Designing a minibinder against Holliday junction resolvase

The target is Holliday junction resolvase: MQLKIRKFPCPRKLKGVLENVLSVDLGKNVGFAYVKDNILYCGNYVLNIKQWRFNQSSIHQISSEYKKIIDALLYENQEIDLILLEDNQYYFRQRYMKGNHMSYYKKLQIIVEGLFCNHWPGEVKRYFGGSLKKKYFGTARKEIVKERIKKMLEARLCDHTTDAIAGLFDSLRGR

The starting binder is: MEKTFLEKFQEGYDDFIKEIEELIKLGESDEAEDEALRRYYRWARSYLRKNRKELMREWREKRRK

Backbone model:
């Protein structure tokens, strides 16, 4: 697999981001971002799957696609030893509340996050997207953060790429 | 020949997927599915943390083939 990877001069706001980190926005359309030698690399990949459903066939296809993404990103970037993911497991904490069972869509999302981590045994760190966005952009509103990232790079980017780029800011905080 | 750290990790995942698939086929409660997901998540995090050095060595070696 070859991913379409875009390159930008590393913007001032991302100066000081660790260069051993990969930020990933998981889903059917996977966003990714990392900084190497003061260059921001980023992009997205739409999974080649028939459907996003909680069944054996879909889970296997998603797992295979996630493995390809990991292999494509991490074999070429061996200096990366930490993956950043947004914490989407708040439903686990809420499942003890009566009547708050997870939908199959959310159960599938949790499984595919595990599938992603199953293909690379390195360290994974979670962050809370809302808090991160408030700290570094002054707002948790996605539309505003997205537009500020597009302005910062003077480029058109899909939402998943912008979400992955936003995640790199957790690397600033972890220093 | 003994199983590698990665093979043991893959087996834990495969067992979890089989459990989830059985629960779906049987139309079991959401609570049973949530419990299985939480159990796997706890196990996977612990296994990765405890064995990361060995797992990373194996992962790099496997991919060179």
């Amino acid at each position: 697999m070859q991913l379409k990877i875009r390159k930008f001069p590393c913007p001032r706001k991302l100066k000081g981001v660790l260069e051993n980190v990969l930020s990933v926005d998981l889903g059917k359309n996977v966003g990714f971002a990392y900084v190497k030698d003061n260059i921001l690399y980023c992009g997205n990949y739409v999974l080649n799957i028939k459907q996003w459903r909680f069944n054996q066939s879909s889970i296997h296809q998603i797992s295979s696609e996630y493995k390809k993404i990991i292999d494509a990103l991490l074999y070429e970037n061996q200096e990366i030893d930490l993956i950043l993911l947004e914490d989407n497991q708040y439903y686990f904490r809420q499942r003890y509340m009566k009547g708050n069972h997870m939908s199959y869509y959310k159960k599938l999302q949790i499984i595919v996050e595990g599938l992603f981590c199953n293909h690379w045994p390195g360290e994974v760190k979670r962050y809370f997207g809302g808090s991160l966005k408030k700290k570094y952009f002054g707002t948790a509103r996605k539309e505003i953060v997205k537009e500020r990232i597009k302005k910062m790079l003077e480029a058109r980017l899909c939402d998943h790429t912008t979400d992955a780029i936003a995640g790199l800011f957790d690397s600033l905080r972890g220093r | 020949m003994e199983k590698t750290f990665l093979e043991k990790f893959q087996e834990g995942y495969d067992d979890f997927i089989k459990e989830i698939e059985e629960l779906i086929k049987l139309g079991e409660s959401d609570e049973a599915e949530d419990e299985a997901l939480r159990r796997y998540y706890r196990w996977a995090r612990s296994y990765l943390r405890k064995n990361r050095k060995e797992l990373m060595r194996e992962w790099r070696e496997k991919r060179r083939k």

All structures and effects on binding described here are computed predictions, not measurements.

1. Problem: What happens when the binder takes I to L at position 24, in helix 1, and D to E at position 30, in helix 2? Solution: The modelled interaction stays about the same, so the starting sequence remains the working design. Leucine rests on target F54 as isoleucine does. D30 lies against target H101 and forms a salt bridge with target K107, whereas the longer glutamate only grazes that site. The contacts do not explain why this costs so little.

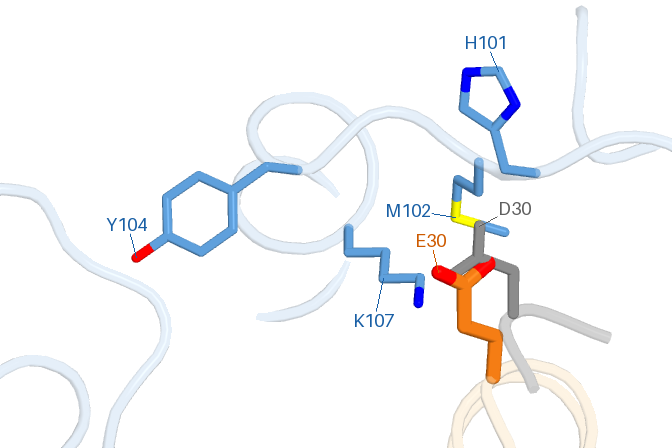
D to E at position 30, with the old side chain gray, the new one orange, and target H101, M102, Y104 and K107 blue. Each close-up shows one of several predicted models, with close polar atoms joined by dashes; the description keeps to bonds found in a majority of the models.

2. Problem: What if I to L at position 24 comes with R to Q at position 63, near the end of helix 2? Solution: By the model, this candidate is about as likely to bind, and it is set aside. L24 touches target Y104 as well as F54. Q63 stays against target Y75 and replaces the salt bridge to target D71 with a hydrogen bond, suggesting that a charge is dispensable here.

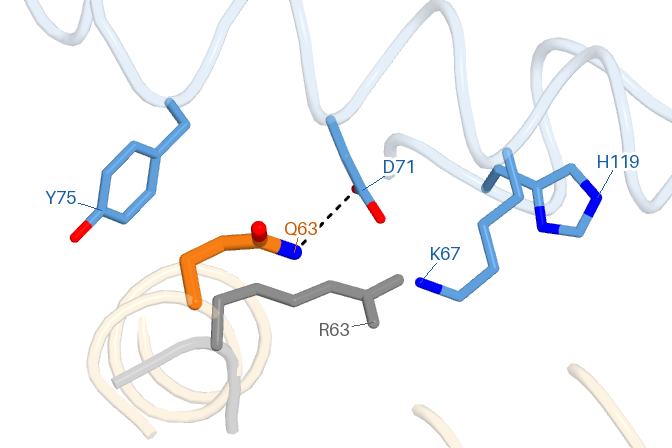
R to Q at position 63, beside target D71 and Y75.

3. Problem: How does the binder fare with R to N at position 52 and R to W at position 63, both in helix 2? Solution: It is less likely to bind, by the model, and both changes are dropped. In the working design, R52 hydrogen-bonds to the backbone of target P121 and touches G122 and E123, while R63 pairs with target D71. The candidate cannot be placed reliably on the target, and neither change can be singled out.

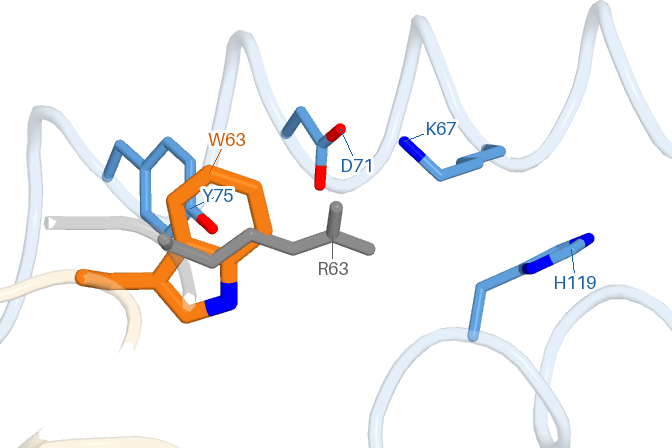
R to W at position 63, laid onto the earlier design's pose near target D71 and Y75.

4. Problem: Does L to I at position 37, in helix 2, make a difference? Solution: Predicted binding is essentially unchanged, and leucine stays. Isoleucine keeps the contacts with target K107 and I111 but loses F92, while binder R45 comes near the similarly charged target R126. Either hydrophobic shape appears acceptable.

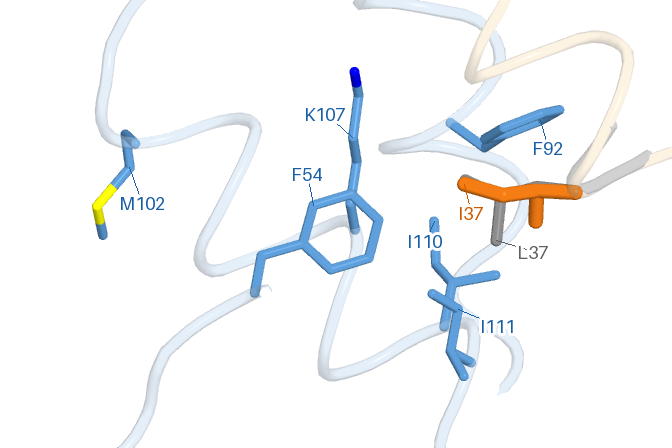
L to I at position 37, among target F92, K107 and I111.

5. Problem: What follows from R to N at position 38, the next residue along? Solution: The modelled interaction holds roughly level, and the change is not kept. Arginine leans on target Y96, whereas the shorter asparagine finds no lasting partner. That contact seems to contribute little.

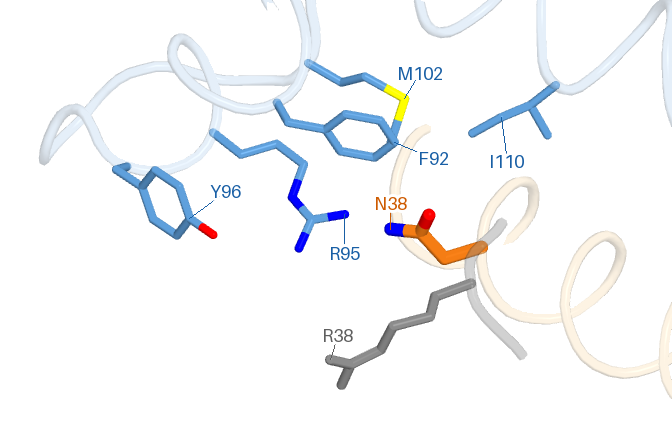
R to N at position 38, with target F92, R95 and Y96.

6. Problem: What does Y to F at position 13, removing a hydroxyl from helix 1, do? Solution: Binding is about equally likely in the model, so tyrosine remains. Both rings sit against target L115 and N118, which suggests that the ring matters more than its hydroxyl. Elsewhere, binder I17 meets target I59, and binder R63 trades its salt bridge with target D71 for a hydrogen bond to the backbone of target L74.

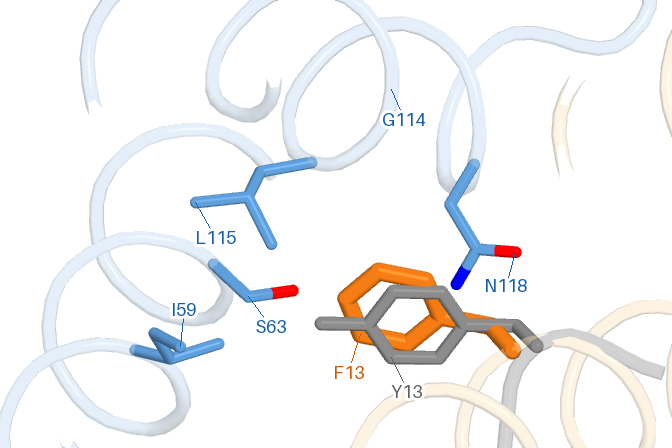
Y to F at position 13, near target G114, L115 and N118.

7. Problem: And E to L at position 21, also in helix 1? Solution: The modelled interaction gets far stronger, and this candidate becomes the working design. Glutamate touches target Q56, while leucine reaches both Q56 and I59, plausibly because a nonpolar side chain suits the hydrophobic I59. The binder also shifts: its F9 gains target C117 and P121, and its Q10 gains target N118, although some contacts go, including the salt bridge from its R63 to target D71. The benefit may therefore extend beyond the changed site.

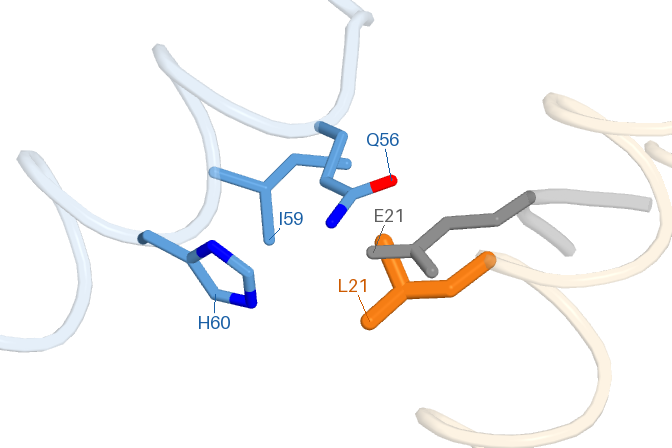
E to L at position 21, beside target Q56, I59 and H60.

8. Problem: What comes of Y to I at position 40 with R to V at position 52, both in helix 2? Solution: The model makes this candidate far less likely to bind, and it is discarded. In the working design, Y40 lies over target G114 and R52 now forms a salt bridge with target E123. No dependable pose emerges for the candidate. Valine cannot make that bridge, and both replacements are shorter and branch near the backbone, but their effects cannot be separated.

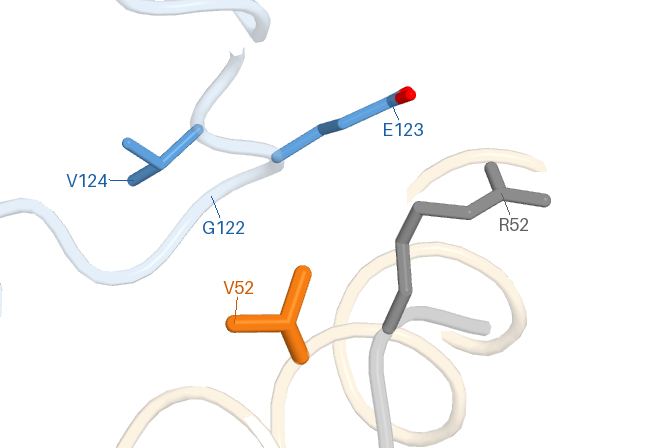
R to V at position 52, laid onto the earlier design's pose by target G122, E123 and V124.

9. Problem: How about D to P at position 34 and R to E at position 38, a turn apart in helix 2? Solution: The modelled interaction gets much weaker, and neither is adopted. D34 touches target H101, hydrogen-bonds to the backbone of target M102 and pairs with target K107; R38 touches M102 too. In the shifted candidate, P34 meets target Y96 and M97 instead, and E38 meets M97. Proline removes the charge and may distort the helix, though its share of the loss is not isolated.

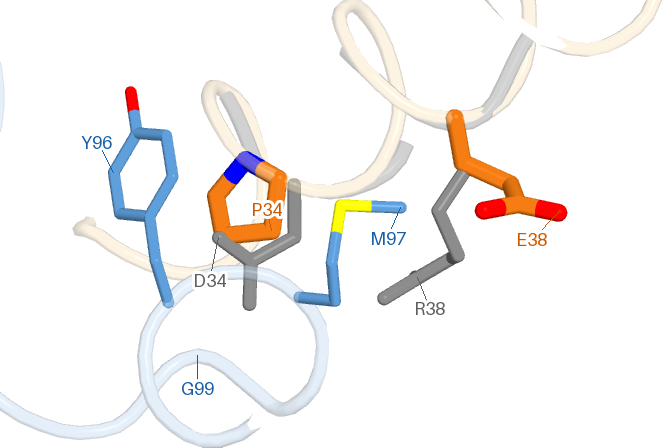
D to P at position 34 and R to E at position 38, with the old binder laid onto the new pose near target Y96, M97 and G99.

10. Problem: What is the effect of R to M at position 38 together with R to M at position 60, late in helix 2? Solution: Binding becomes far less likely, by the model, so both arginines stay. Position 38 moves from target M102 to target F92, R93 and Y96. M60 gives up the salt bridge to target D81 and has no stable contact in its place. Losing that pair could outweigh the new packing, but this candidate alone cannot show it.

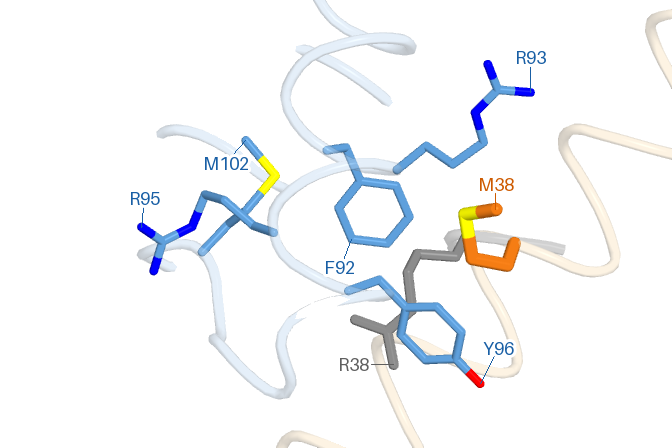
R to M at position 38, among target F92, R93, Y96 and M102.

11. Problem: Where does L to G at position 21, in helix 1, lead? Solution: To a much weaker modelled interaction, so leucine is retained. With no side chain, glycine loses target I59 and scarcely reaches Q56. The pose moves, and binder F9 leaves target C117 and P121. Since both glutamate and glycine trail leucine, nonpolar bulk seems to be what counts, though glycine may also loosen the helix.

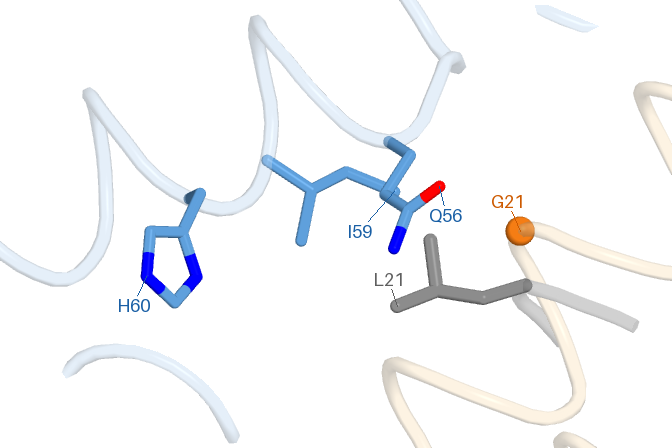
L to G at position 21, beside target Q56, I59 and H60.

12. Problem: How does D to A at position 30, early in helix 2, turn out? Solution: The candidate is far less likely to bind, by the model, and is not kept. Alanine still touches target H101 but cannot form the salt bridge with target K107. Glutamate was tolerated in candidate 1 without a steady bridge, so negative charge in this area may matter more than the exact pairing, although that candidate had a different background.

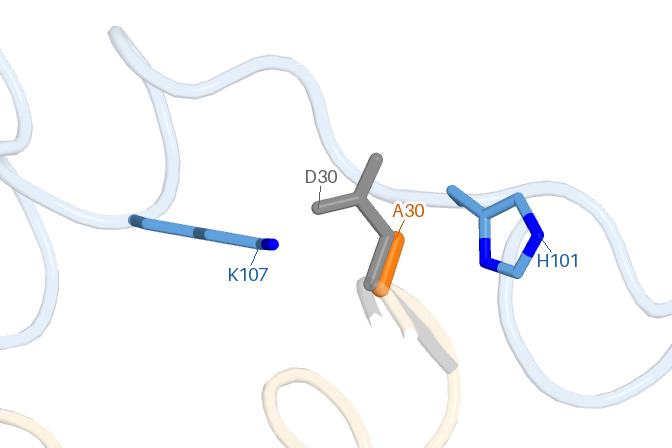
D to A at position 30, with target H101 and K107.

13. Problem: What does R to M at position 60 do on its own? Solution: The modelled interaction weakens sharply, and the working design stands. The salt bridge to target D81 disappears, and methionine merely brushes target Q78. This change is enough to produce a large loss like that of candidate 10, which suggests that the acidic D81 needs a positive partner.

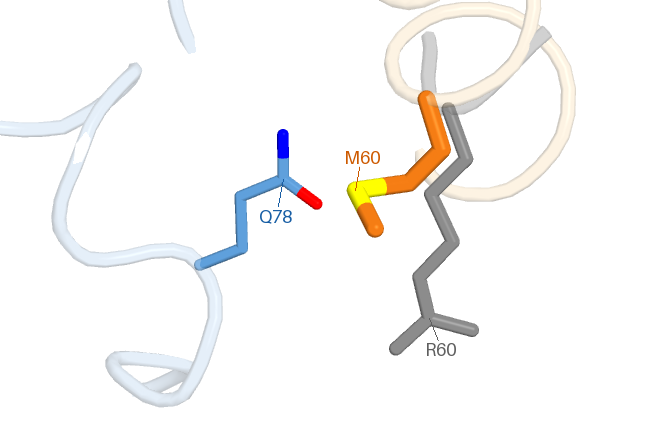
R to M at position 60, with the old binder laid onto the new pose near target Q78.

14. Problem: What if F to M at position 9, in helix 1, joins D to W at position 34, in helix 2? Solution: Predicted binding gets weaker, and both are left behind. M9 keeps target N118 and P121 but loses C117. As the pose shifts, W34 lies against target R93, Y96 and I110, abandoning aspartate's links to target H101, M102 and K107. Bulk may be a poor substitute for those polar links, but either change could be responsible.

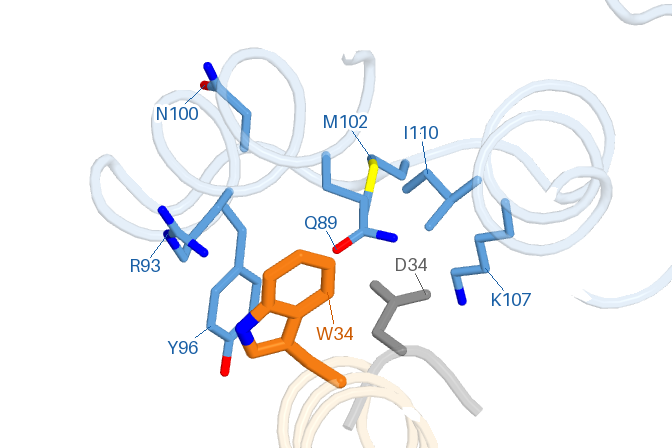
D to W at position 34, among target R93, Y96, M102, K107 and I110.

15. Problem: What results from R to E at position 38 with A to M at position 44, midway along helix 2? Solution: The candidate is more likely to bind, by the model, and becomes the working design. Where R38 touches target M102, E38 rests on target F92 and forms a salt bridge with target R95. Alanine has no consistent contact, while M44 reaches target E113 and C117. Charge matching, added packing or both may help. Glutamate's presence here also hints that proline was the trouble in candidate 9.

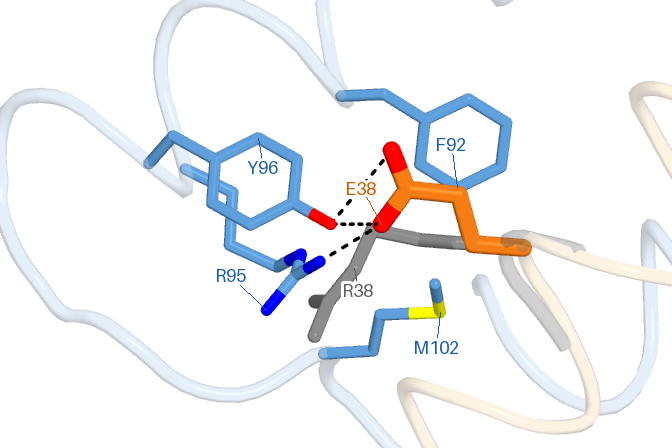
R to E at position 38, near target F92, R95, Y96 and M102.

16. Problem: How do E to I at position 33 and R to K at position 45, both in helix 2, compare? Solution: They leave the modelled interaction much as it is and are not carried forward. I33 touches target F54 and K107 but lacks glutamate's salt bridge to K107. R45 pairs with target D87 and hydrogen-bonds to target Q89, yet lies near the positive target R126; K45 pairs with target E113 instead. Gains and losses may cancel.

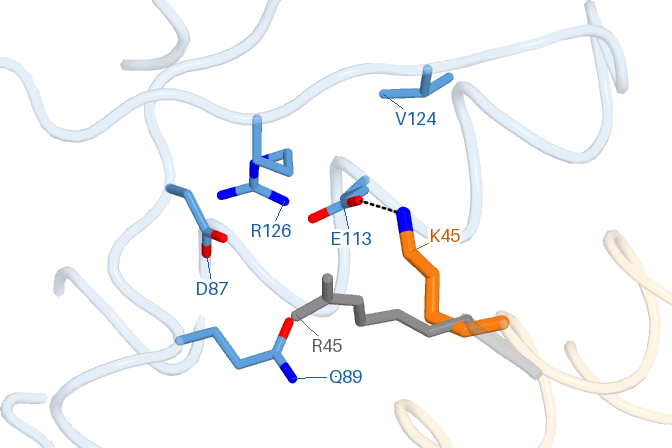
R to K at position 45, with target D87, Q89, E113 and R126.

17. Problem: What happens with F to H at position 9, in helix 1? Solution: The modelled interaction gets weaker, so phenylalanine stays. Both rings touch target N118, but histidine replaces the packing against target C117 with a hydrogen bond to its backbone. That bond apparently does not make up for a larger, more hydrophobic ring.

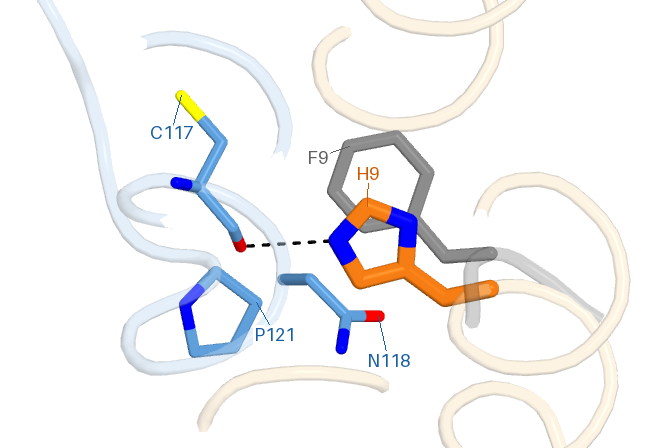
F to H at position 9, beside target C117, N118 and P121.

The best design overall is candidate 15, carrying E to L at position 21, R to E at position 38 and A to M at position 44. By the model, it is far more likely to bind than the start, and its interface is predicted with confidence.

Its sequence is: MEKTFLEKFQEGYDDFIKEILELIKLGESDEAEDEALERYYRWMRSYLRKNRKELMREWREKRRK

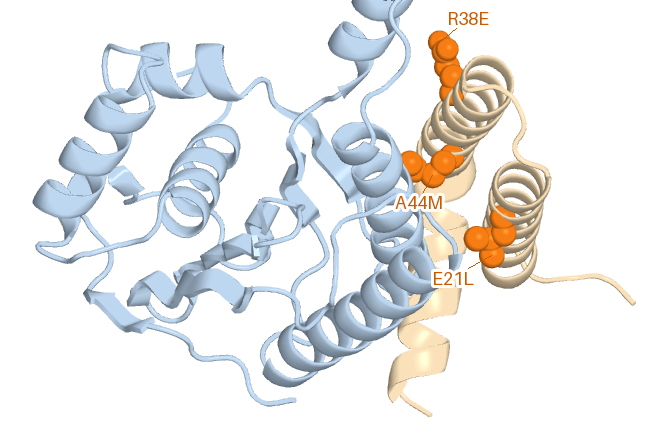
The whole final complex, with the target pale blue, the binder pale orange and the side chains that differ from the start as orange spheres.

What, then, does this target want from a binder? Along helix 1, the predictions favor a largely hydrophobic face. The clearest preferences are leucine at position 21, near target Q56 and I59, and phenylalanine at position 9, against target C117 and N118. Either tyrosine or phenylalanine serves at position 13, and isoleucine or leucine at position 24 covers target F54.

Along helix 2, they favor matched charges, above all an acidic residue at position 30 near target K107 and arginine at position 60 opposite target D81. Paired changes give less direct support for aspartate at 34 by target K107, glutamate at 38 by target R95 and arginine at 52 by target E123, along with tyrosine at 40 over target G114 and methionine at 44 against target C117. Positions 33, 37, 45 and 63 each tolerate an alternative.

The predictions argue against glycine or glutamate at position 21, histidine at 9, and removing the charge at 30 or 60. With less certainty, they also discourage proline or tryptophan at 34 and short, neutral side chains at 52.